Substitutions in a minibinder directed at bacterial phosphoglycolate phosphatase

The target is a bacterial phosphoglycolate phosphatase.

Target sequence: MIDVKALIFDIDGTLVDSFEAYHNVFNQGIAEFGNGPVSREALRDYLAKGLSLREILQNVFLSPVDDAVYEACRGKIFQLFKEVELEGVTPFEGTEALFRSLKDKGIKIGIATGRTSSPEDEWLRFRRLGLDGFISALVTSREVEHRKPAPDAIIECSRRLDVPLRQCVVVGDTESDIVAAKEAGAIAVAVTTGQENEDVLLKAKPELVLKDLGNLLAYLEEQKPFHAQSKE

Starting binder sequence (73 residues): MSEEDFERLEDILDRMGEIYEEEGELDEDLLEELFELEEANPGLSIHMQPGEDVVAFMVEVDGRLFIKILYKR

Here is the predicted structure of the unmutated complex.
């Protein structure tokens, strides 16, 4: 058995609901032009089809989208999203409870993100979320030579945590996260809270697949008898 | 949890891993031994997740988290 000493998390789609933040901002932007909200599912479907913002607006506006309307709406959406980025994106439900559970068990928490922002900015965002006190190490892609799917950020995070890679569990929502974890020699855990298709995640061969962080918290806090589990 | 029971836990999981690697199936007698061990030890909690080519065991022993991953050949 491996004695788990650290968890290393990605940010977007793993700890924070970056898609929900964009969805809220998108709906605020189009509302200024007299349009009703687009559902989360509809916006996801447009993005999965590879539609541009202009093509999405053409599908959701009640009136024709000329260049002036497009630029004004695009400008508003980007302004609103920039404001959300400065304040910090809302964590997925259960993130703080999970961090408390890990800390109570003496398990260190690290962050290895593909974001190109400065480490100072990411620490400030976690402080605004009230989560900085749980985090022992944070590595951005700006601080390493090779970005995910290369293992560099995970290796550096393990070093800063002072925990051997073989005792680290990496949690992420993309194929790049899983590939990077396995290349580093860490245990790879996939969550399905991001936008990546589950079949793509499974092709990267994670050791564990969880619906969300609440699923992970339940495994740490719940006392379900093993015999009952093995018959399900 | 006694040192003897912890050593037995590791041995059961190691033997189950050897069988799973070769046969692609979990040994039912070893699963029953895990149940008996959990029932005998209040500080032991075992969670199992079967995957396509792996089985993950998340094991808590007196507040310490362990993981055992079984890989099939």
């Amino acid at each position: 058995m491996i004695d788990v000493k650290a968890l290393i998390f990605d940010i977007d789609g793993t700890l924070v609901d970056s898609f929900e933040a964009y969805h809220n901002v998108f709906n605020q932007g189009i509302a200024e032009f007299g349009n009703g909200p687009v559902s989360r599912e509809a916006l996801r479907d447009y993005l999965a089809k590879g539609l541009s913002l202009r093509e999405i607006l053409q599908n959701v506006f009640l009136s024709p989208v000329d260049d002036a309307v497009y630029e004004a709406c695009r400008g508003k959406i980007f302004q609103l999203f920039k404001e959300v980025e400065l304040e910090g994106v809302t964590p997925f439900e259960g993130t703080e409870a999970l961090f408390r559970s890990l800390k109570d068990k003496g398990i260190k928490i690290g962050i290895a993100t593909g974001r190109t922002s400065s480490p100072e900015d990411e620490w400030l965002r976690f402080r605004r979320l009230g989560l900085d006190g749980f985090i022992s190490a944070l590595v951005t892609s700006r601080e390493v030579e090779h970005r995910k799917p290369a293992p560099d950020a995970i290796i550096e995070c393990s070093r800063r945590l002072d925990v051997p890679l073989r005792q680290c569990v990496v949690v992420g929502d993309t194929e790049s996260d899983i590939v990077a974890a396995k290349e580093a020699g860490a245990i790879a855990v996939a969550v399905t809270t991001g936008q990546e298709n589950e079949d793509v995640l499974l092709k990267a061969k994670p050791e564990l697949v969880l619906k969300d962080l609440g699923n992970l918290l339940a495994y740490l806090e719940e006392q379900k008898p093993f015999h009952a589990q093995s018959k399900e | 949890m006694s040192e003897e029971d912890f050593e037995r836990l590791e041995d059961i999981l190691d033997r189950m891993g050897e069988i799973y690697e070769e046969e692609g199936e979990l040994d039912e007698d070893l699963l029953e031994e895990l149940f008996e061990l959990e029932e005998a030890n209040p500080g032991l909690s075992i969670h199992m997740q079967p995957g396509e080519d792996v089985v993950a065991f998340m094991v808590e022993v007196d507040g310490r988290l362990f993981i055992k991953i079984l890989y099939k050949r």

Nothing here rests on binding measurements; every structure and outcome is a computed prediction.

(1) The first design changes binder alanine 56 to isoleucine. Ala56, in the second strand, rests against target Leu208. The design scores far below the starting binder, which remains the current lead. The complex can no longer be modelled with confidence, so new contacts cannot be assigned. There may be too little room beside Leu208 for a larger, branched side chain.

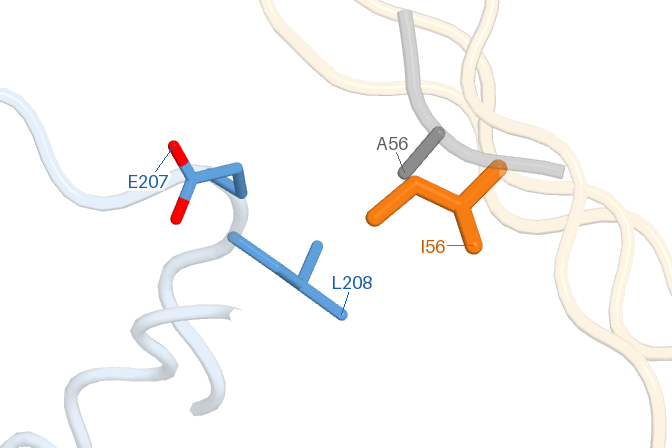
Binder alanine 56 to isoleucine near target Glu207 and Leu208, with the old side chain gray, the new one orange and target residues blue, as in all close-ups. The close-ups each come from a single predicted structure, whose polar contacts are dashed; the text follows the consensus of the predictions, so the two can differ.

(2) Binder lysine 68, which lies in the third strand and contacts target Met1, is changed to arginine. By the score, the result is greatly inferior to the current lead, and lysine is retained. No reliable binding arrangement emerges. Since both residues are positively charged, the bulkier guanidinium group may be at fault, although there are no contacts from which to confirm this.

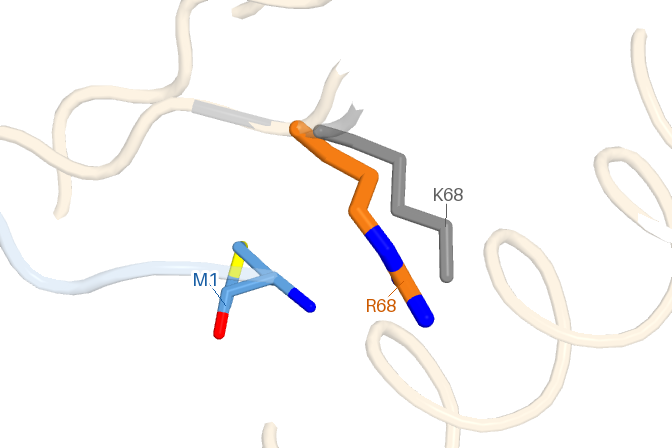
Binder lysine 68 to arginine, shown with target Met1.

(3) This design changes glutamine 49 to asparagine in the binder's first strand. Gln49 touches target Leu208 and forms a hydrogen bond to the backbone of target Val209. The substitution is predicted to stabilize the complex, and the design becomes the current lead. Asn49 keeps the Leu208 contact but hydrogen-bonds to Tyr219, in a target helix, instead of Val209. Shortening the side chain by one methylene probably positions the amide well for the tyrosine and leaves less flexibility to be lost on binding.

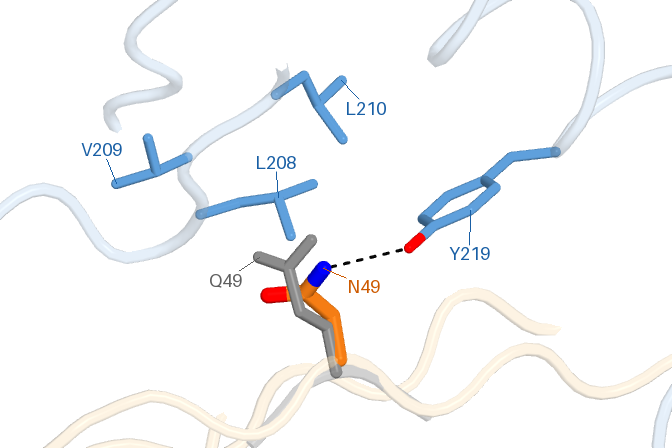
Binder glutamine 49 to asparagine, with target Leu208, Val209, Leu210 and Tyr219.

(4) In the second strand of the binder, valine 54 is changed to isoleucine. Val54 lies against Glu207 in a target loop. The design scores below the current lead and is set aside. Ile54 still meets Glu207 and also reaches target Lys205. Both neighbors are charged, so the additional hydrocarbon may find little favorable surface to bury.

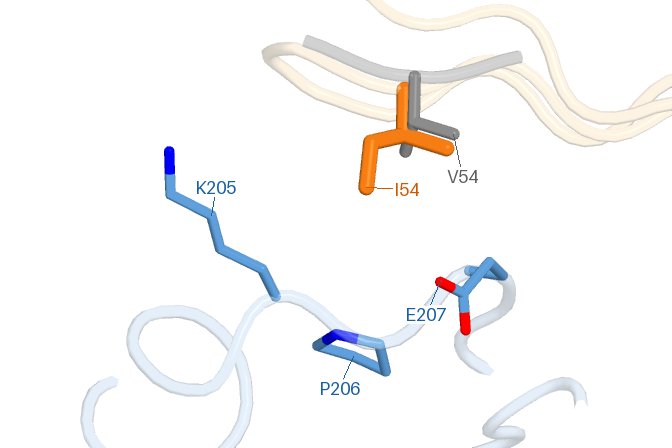
Binder valine 54 to isoleucine beside target Lys205, Pro206 and Glu207.

(5) Binder methionine 58, a second-strand residue in contact with target Leu208 and Tyr219, is changed to isoleucine. This design is superior by the score and takes over as the current lead, carrying Asn49 with it. Ile58 has the same partners as methionine, while binder Asn49 loses its contact with Leu208. The gain therefore does not appear to come from new partners. A plausible explanation is that the stiffer, beta-branched isoleucine suits a strand and presents a better-defined nonpolar surface to the leucine and the tyrosine ring.

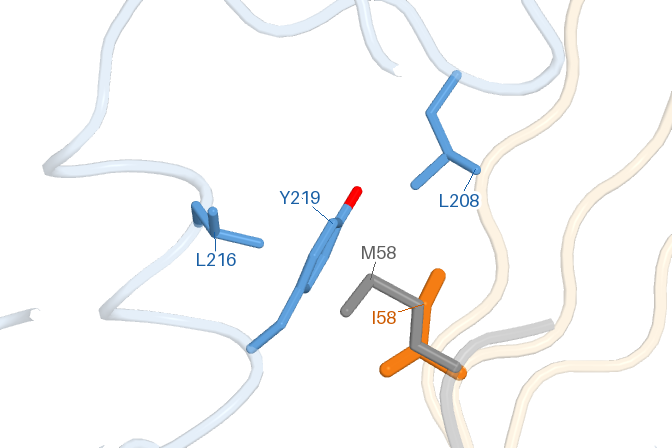
Binder methionine 58 to isoleucine, with target Leu208, Leu216 and Tyr219.

(6) The substitution of binder valine 54 to isoleucine is now made with Ile58 present. Val54 still contacts target Glu207. The change is predicted to destabilize the complex, so valine stays. Ile54 touches Glu207 alone. Elsewhere, binder His47 gains a hydrogen bond to target Gln229 and binder Asn49 regains target Leu208, but binder Glu10 loses its hydrogen bond to the backbone of target Met1. The loss in both backgrounds suggests that the smaller valine is the better fit beside this polar loop.

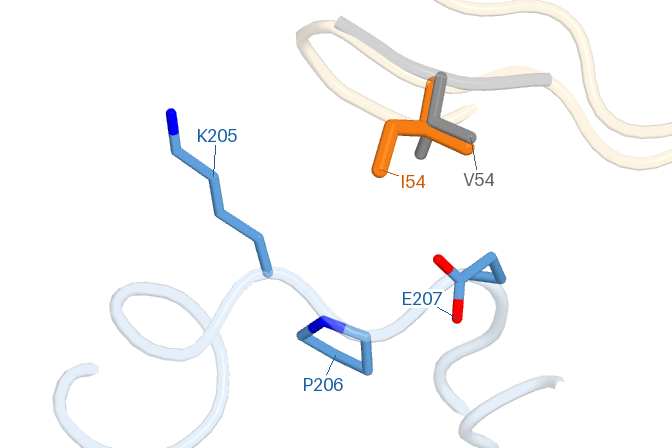
Binder valine 54 to isoleucine in the Ile58 background, with target Lys205, Pro206 and Glu207.

(7) Leucine 31 is changed to phenylalanine in the binder's second helix, where the leucine meets Phe226 of the target's C-terminal tail. The design scores about level with the current lead and is not adopted. Phe31 maintains the Phe226 contact and extends to target Ser230. Neighboring aromatic rings can interact favorably, but the larger side chain seems to add little to what leucine provides.

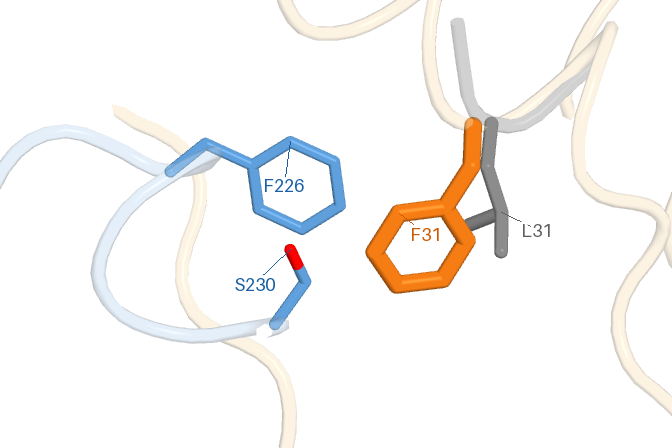
Binder leucine 31 to phenylalanine near target Phe226 and Ser230.

(8) The next design changes binder methionine 48 to tryptophan. In the current lead, this first-strand residue makes a backbone hydrogen bond to target Gln229. A large destabilization of the complex is predicted, and methionine is kept. Trp48 only grazes target Tyr219 and Ala228, and the Gln229 bond is gone. Binder His47 also loses its hydrogen bond to the backbone of target Glu222, and binder Ile58 parts from target Leu208, although Asn49 regains that contact. The bulky indole probably disturbs the fit of this strand against the target's tail.

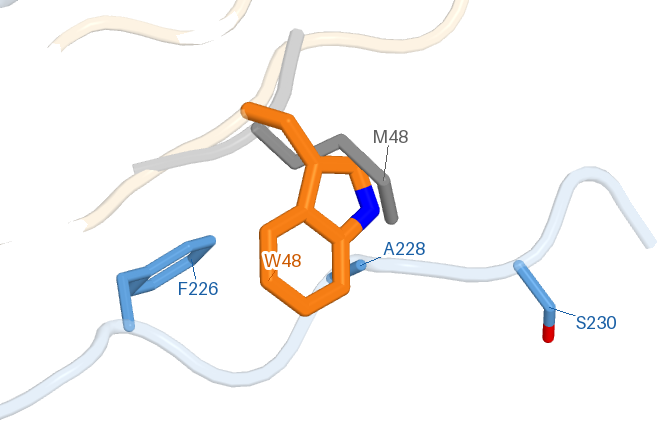
Binder methionine 48 to tryptophan, with target Phe226, Ala228 and Ser230.

(9) Binder asparagine 49, which hydrogen-bonds to target Tyr219, is changed to lysine. The design is inferior by the score, leaving Asn49 in place. Lys49 lies against target Leu208 without bonding to the tyrosine. Binder Ala56 loses its own contact with Leu208, and the bond from binder Glu10 to the target Met1 backbone disappears. Neither lysine nor the original glutamine makes the Tyr219 hydrogen bond, which supports the inference that a short amide has the appropriate reach.

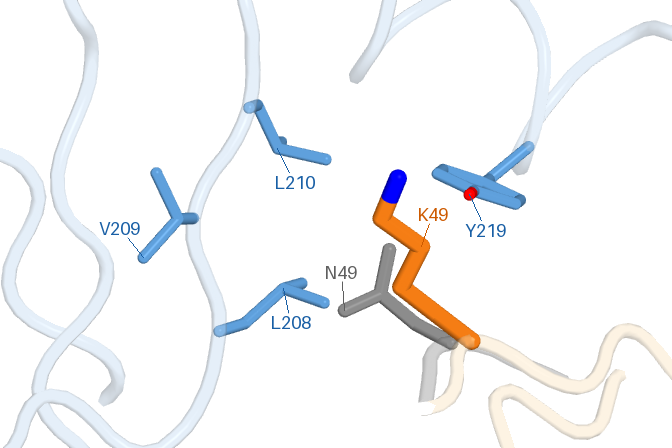
Binder asparagine 49 to lysine, with target Leu208, Val209, Leu210 and Tyr219.

(10) This design changes binder leucine 31 to alanine, at the helical position that contacts target Phe226. The score is essentially unchanged, and the current lead keeps leucine. Ala31 still touches Phe226, while binder Met48 picks up target Ser230 and binder Asn49 picks up target Leu208. With alanine, leucine and phenylalanine performing alike, size appears unimportant here, perhaps because other binder residues also surround Phe226.

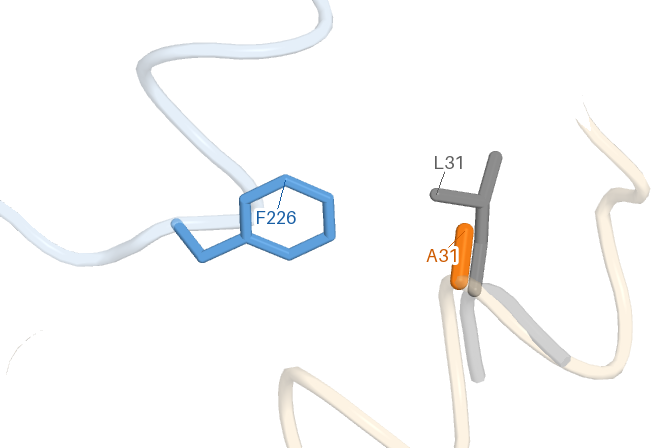
Binder leucine 31 to alanine next to target Phe226.

(11) In the binder's third strand, isoleucine 67 is changed to leucine. Ile67 forms a main-chain hydrogen bond with the backbone of target Ile2, and its side chain contacts target Val4 and Ile187. The design scores neither clearly above nor below the current lead, so isoleucine remains. Leu67 preserves the backbone bond and the Val4 contact but loses Ile187, and binder Asn49 again touches target Leu208. The backbone pairing, available to either residue, may matter more than the exact side-chain shape.

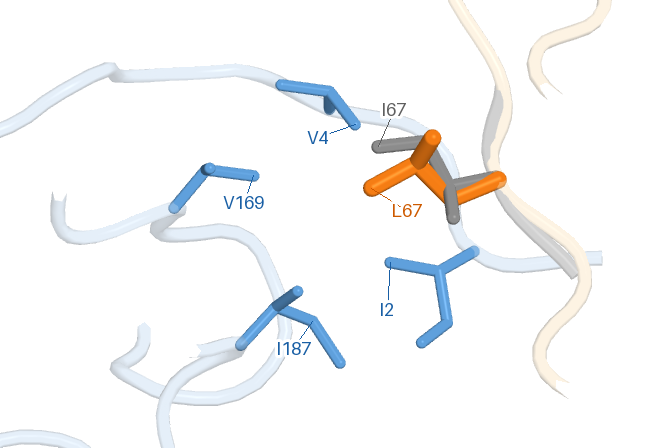
Binder isoleucine 67 to leucine, with target Ile2, Val4, Val169 and Ile187.

(12) Binder leucine 65 is changed to valine. This third-strand residue pairs backbone to backbone with target Val4 and sits among the side chains of target Val4, Ile107 and Leu220. The predicted stability of the complex is about the same, and the substitution is not carried forward. Val65 retains all these interactions. Binder Ile67 gains contact with target Ile2 and binder Asn49 with target Leu208, whereas binder Glu10 loses its bond to the target Met1 backbone. This hydrophobic patch seems to accept either aliphatic residue.

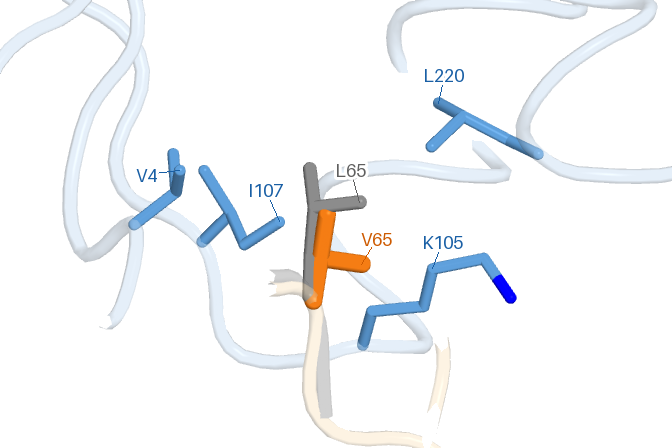
Binder leucine 65 to valine, with target Val4, Lys105, Ile107 and Leu220.

(13) Binder isoleucine 67, backbone-paired with target Ile2 and in contact with target Val4 and Ile187, is changed to valine. The design is comparable to the current lead by the score and does not replace it. Val67 keeps the same interactions, and binder Asn49 touches target Leu208. Together with the leucine result, this suggests that several medium-sized aliphatic side chains serve equally well as long as the strand pairing holds.

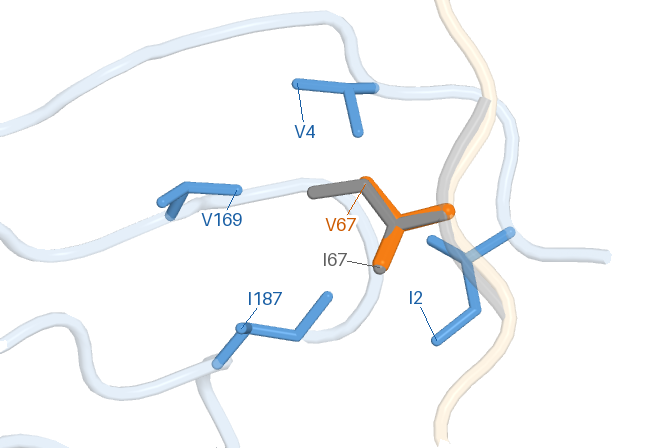
Binder isoleucine 67 to valine, with target Ile2, Val4, Val169 and Ile187.

(14) Glutamate 60, in the binder's second strand, is changed to methionine. Glu60 forms a salt bridge with Lys105 in a target helix. The design scores above the current lead and succeeds it, retaining Asn49 and Ile58. Met60 lies against both Lys105 and target Leu220, and binder Asn49 recovers its contact with target Leu208. Surface salt bridges often contribute little because charged groups must give up bound water. Methionine probably gains more by covering the lysine's hydrocarbon stem and the adjacent leucine.

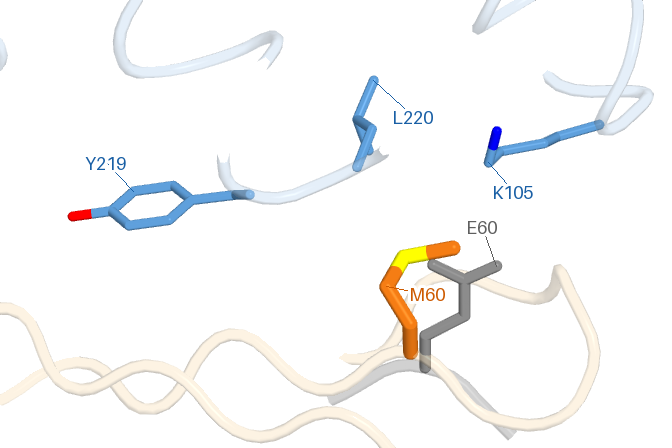
Binder glutamate 60 to methionine, with target Lys105, Tyr219 and Leu220.

(15) This design changes leucine 44 to phenylalanine in the binder's first strand. Leu44 has only marginal contact with target Gln223. The substitution is predicted to destabilize the complex and is discarded. Phe44 makes no persistent contact with the target, and hydrogen bonds from binder Ser45 and Glu10 to the backbones of target Glu222 and Met1, respectively, are lost. The effect is probably indirect, with the ring altering how the binder's own strand sits.

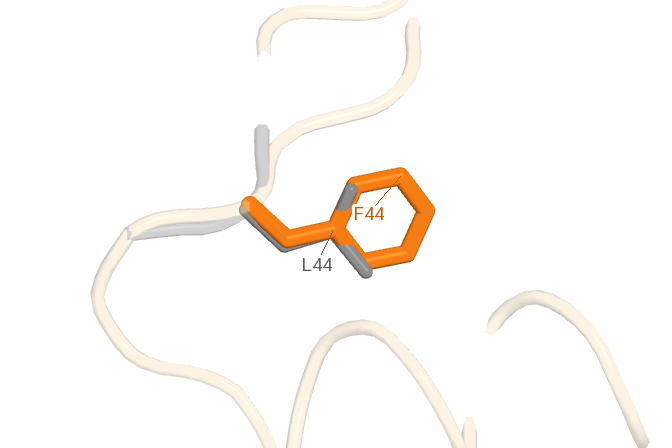
Binder leucine 44 to phenylalanine, with no target residue near enough to be drawn.

(16) Binder glutamate 32, a second-helix residue with no consistent target partner, is changed to aspartate. The design scores about the same as the current lead, which is retained. Asp32 likewise stays clear of the target, although binder Phe57 loses contact with target Phe226. Little effect would be expected from conserving a charge outside the interface.

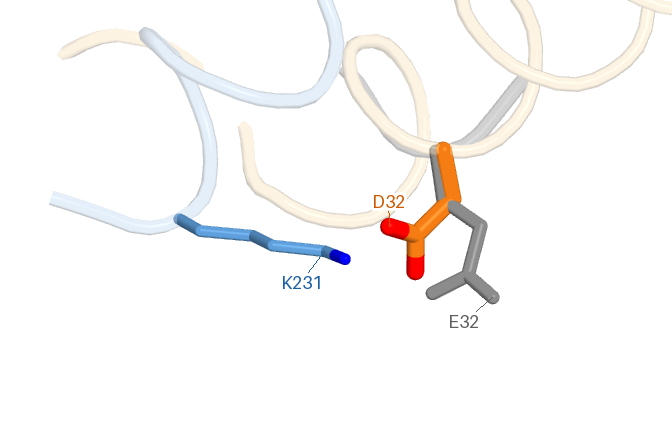
Binder glutamate 32 to aspartate, shown with target Lys231.

The best design overall is design 14, which combines glutamine 49 to asparagine, methionine 58 to isoleucine and glutamate 60 to methionine. It scores far above the starting binder, and its interface is predicted with confidence.

Final binder sequence: MSEEDFERLEDILDRMGEIYEEEGELDEDLLEELFELEEANPGLSIHMNPGEDVVAFIVMVDGRLFIKILYKR

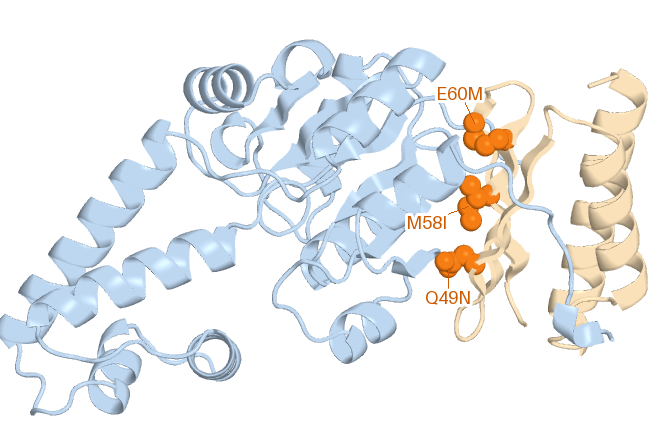
The whole final complex, with the target pale blue, the binder pale orange and the side chains that differ from the start as orange spheres.

The predictions favor a binder that holds both ends of the target chain. At the N-terminus, binder positions 65 and 67 pair with the backbones of target Val4 and Ile2 and accept the aliphatic side chains tested. Target Met1 is surrounded by binder Phe6, Leu9, Glu10, Leu13, Val59, Phe66 and Lys68, and binder Arg64 forms a salt bridge with target Asp3. At the C-terminus, target Phe226 lies among binder Leu31, Leu34, Phe35, Ile46 and Phe57, with binder Glu38 bonding to its backbone. Of the residues surrounding Met1 and Phe226, only positions 31 and 68 are varied, so the preferences of the others remain open.

The predicted gains lie between these anchors, on the surface formed by target Leu208, Tyr219, Leu220 and Lys105. It favors a short amide at binder position 49, a branched hydrophobic residue at 58, and methionine over glutamate at 60. The predictions disfavor lysine at 49 and added bulk in the form of phenylalanine at 44, isoleucine at 54 and, most strongly, tryptophan at 48, isoleucine at 56 or arginine at 68.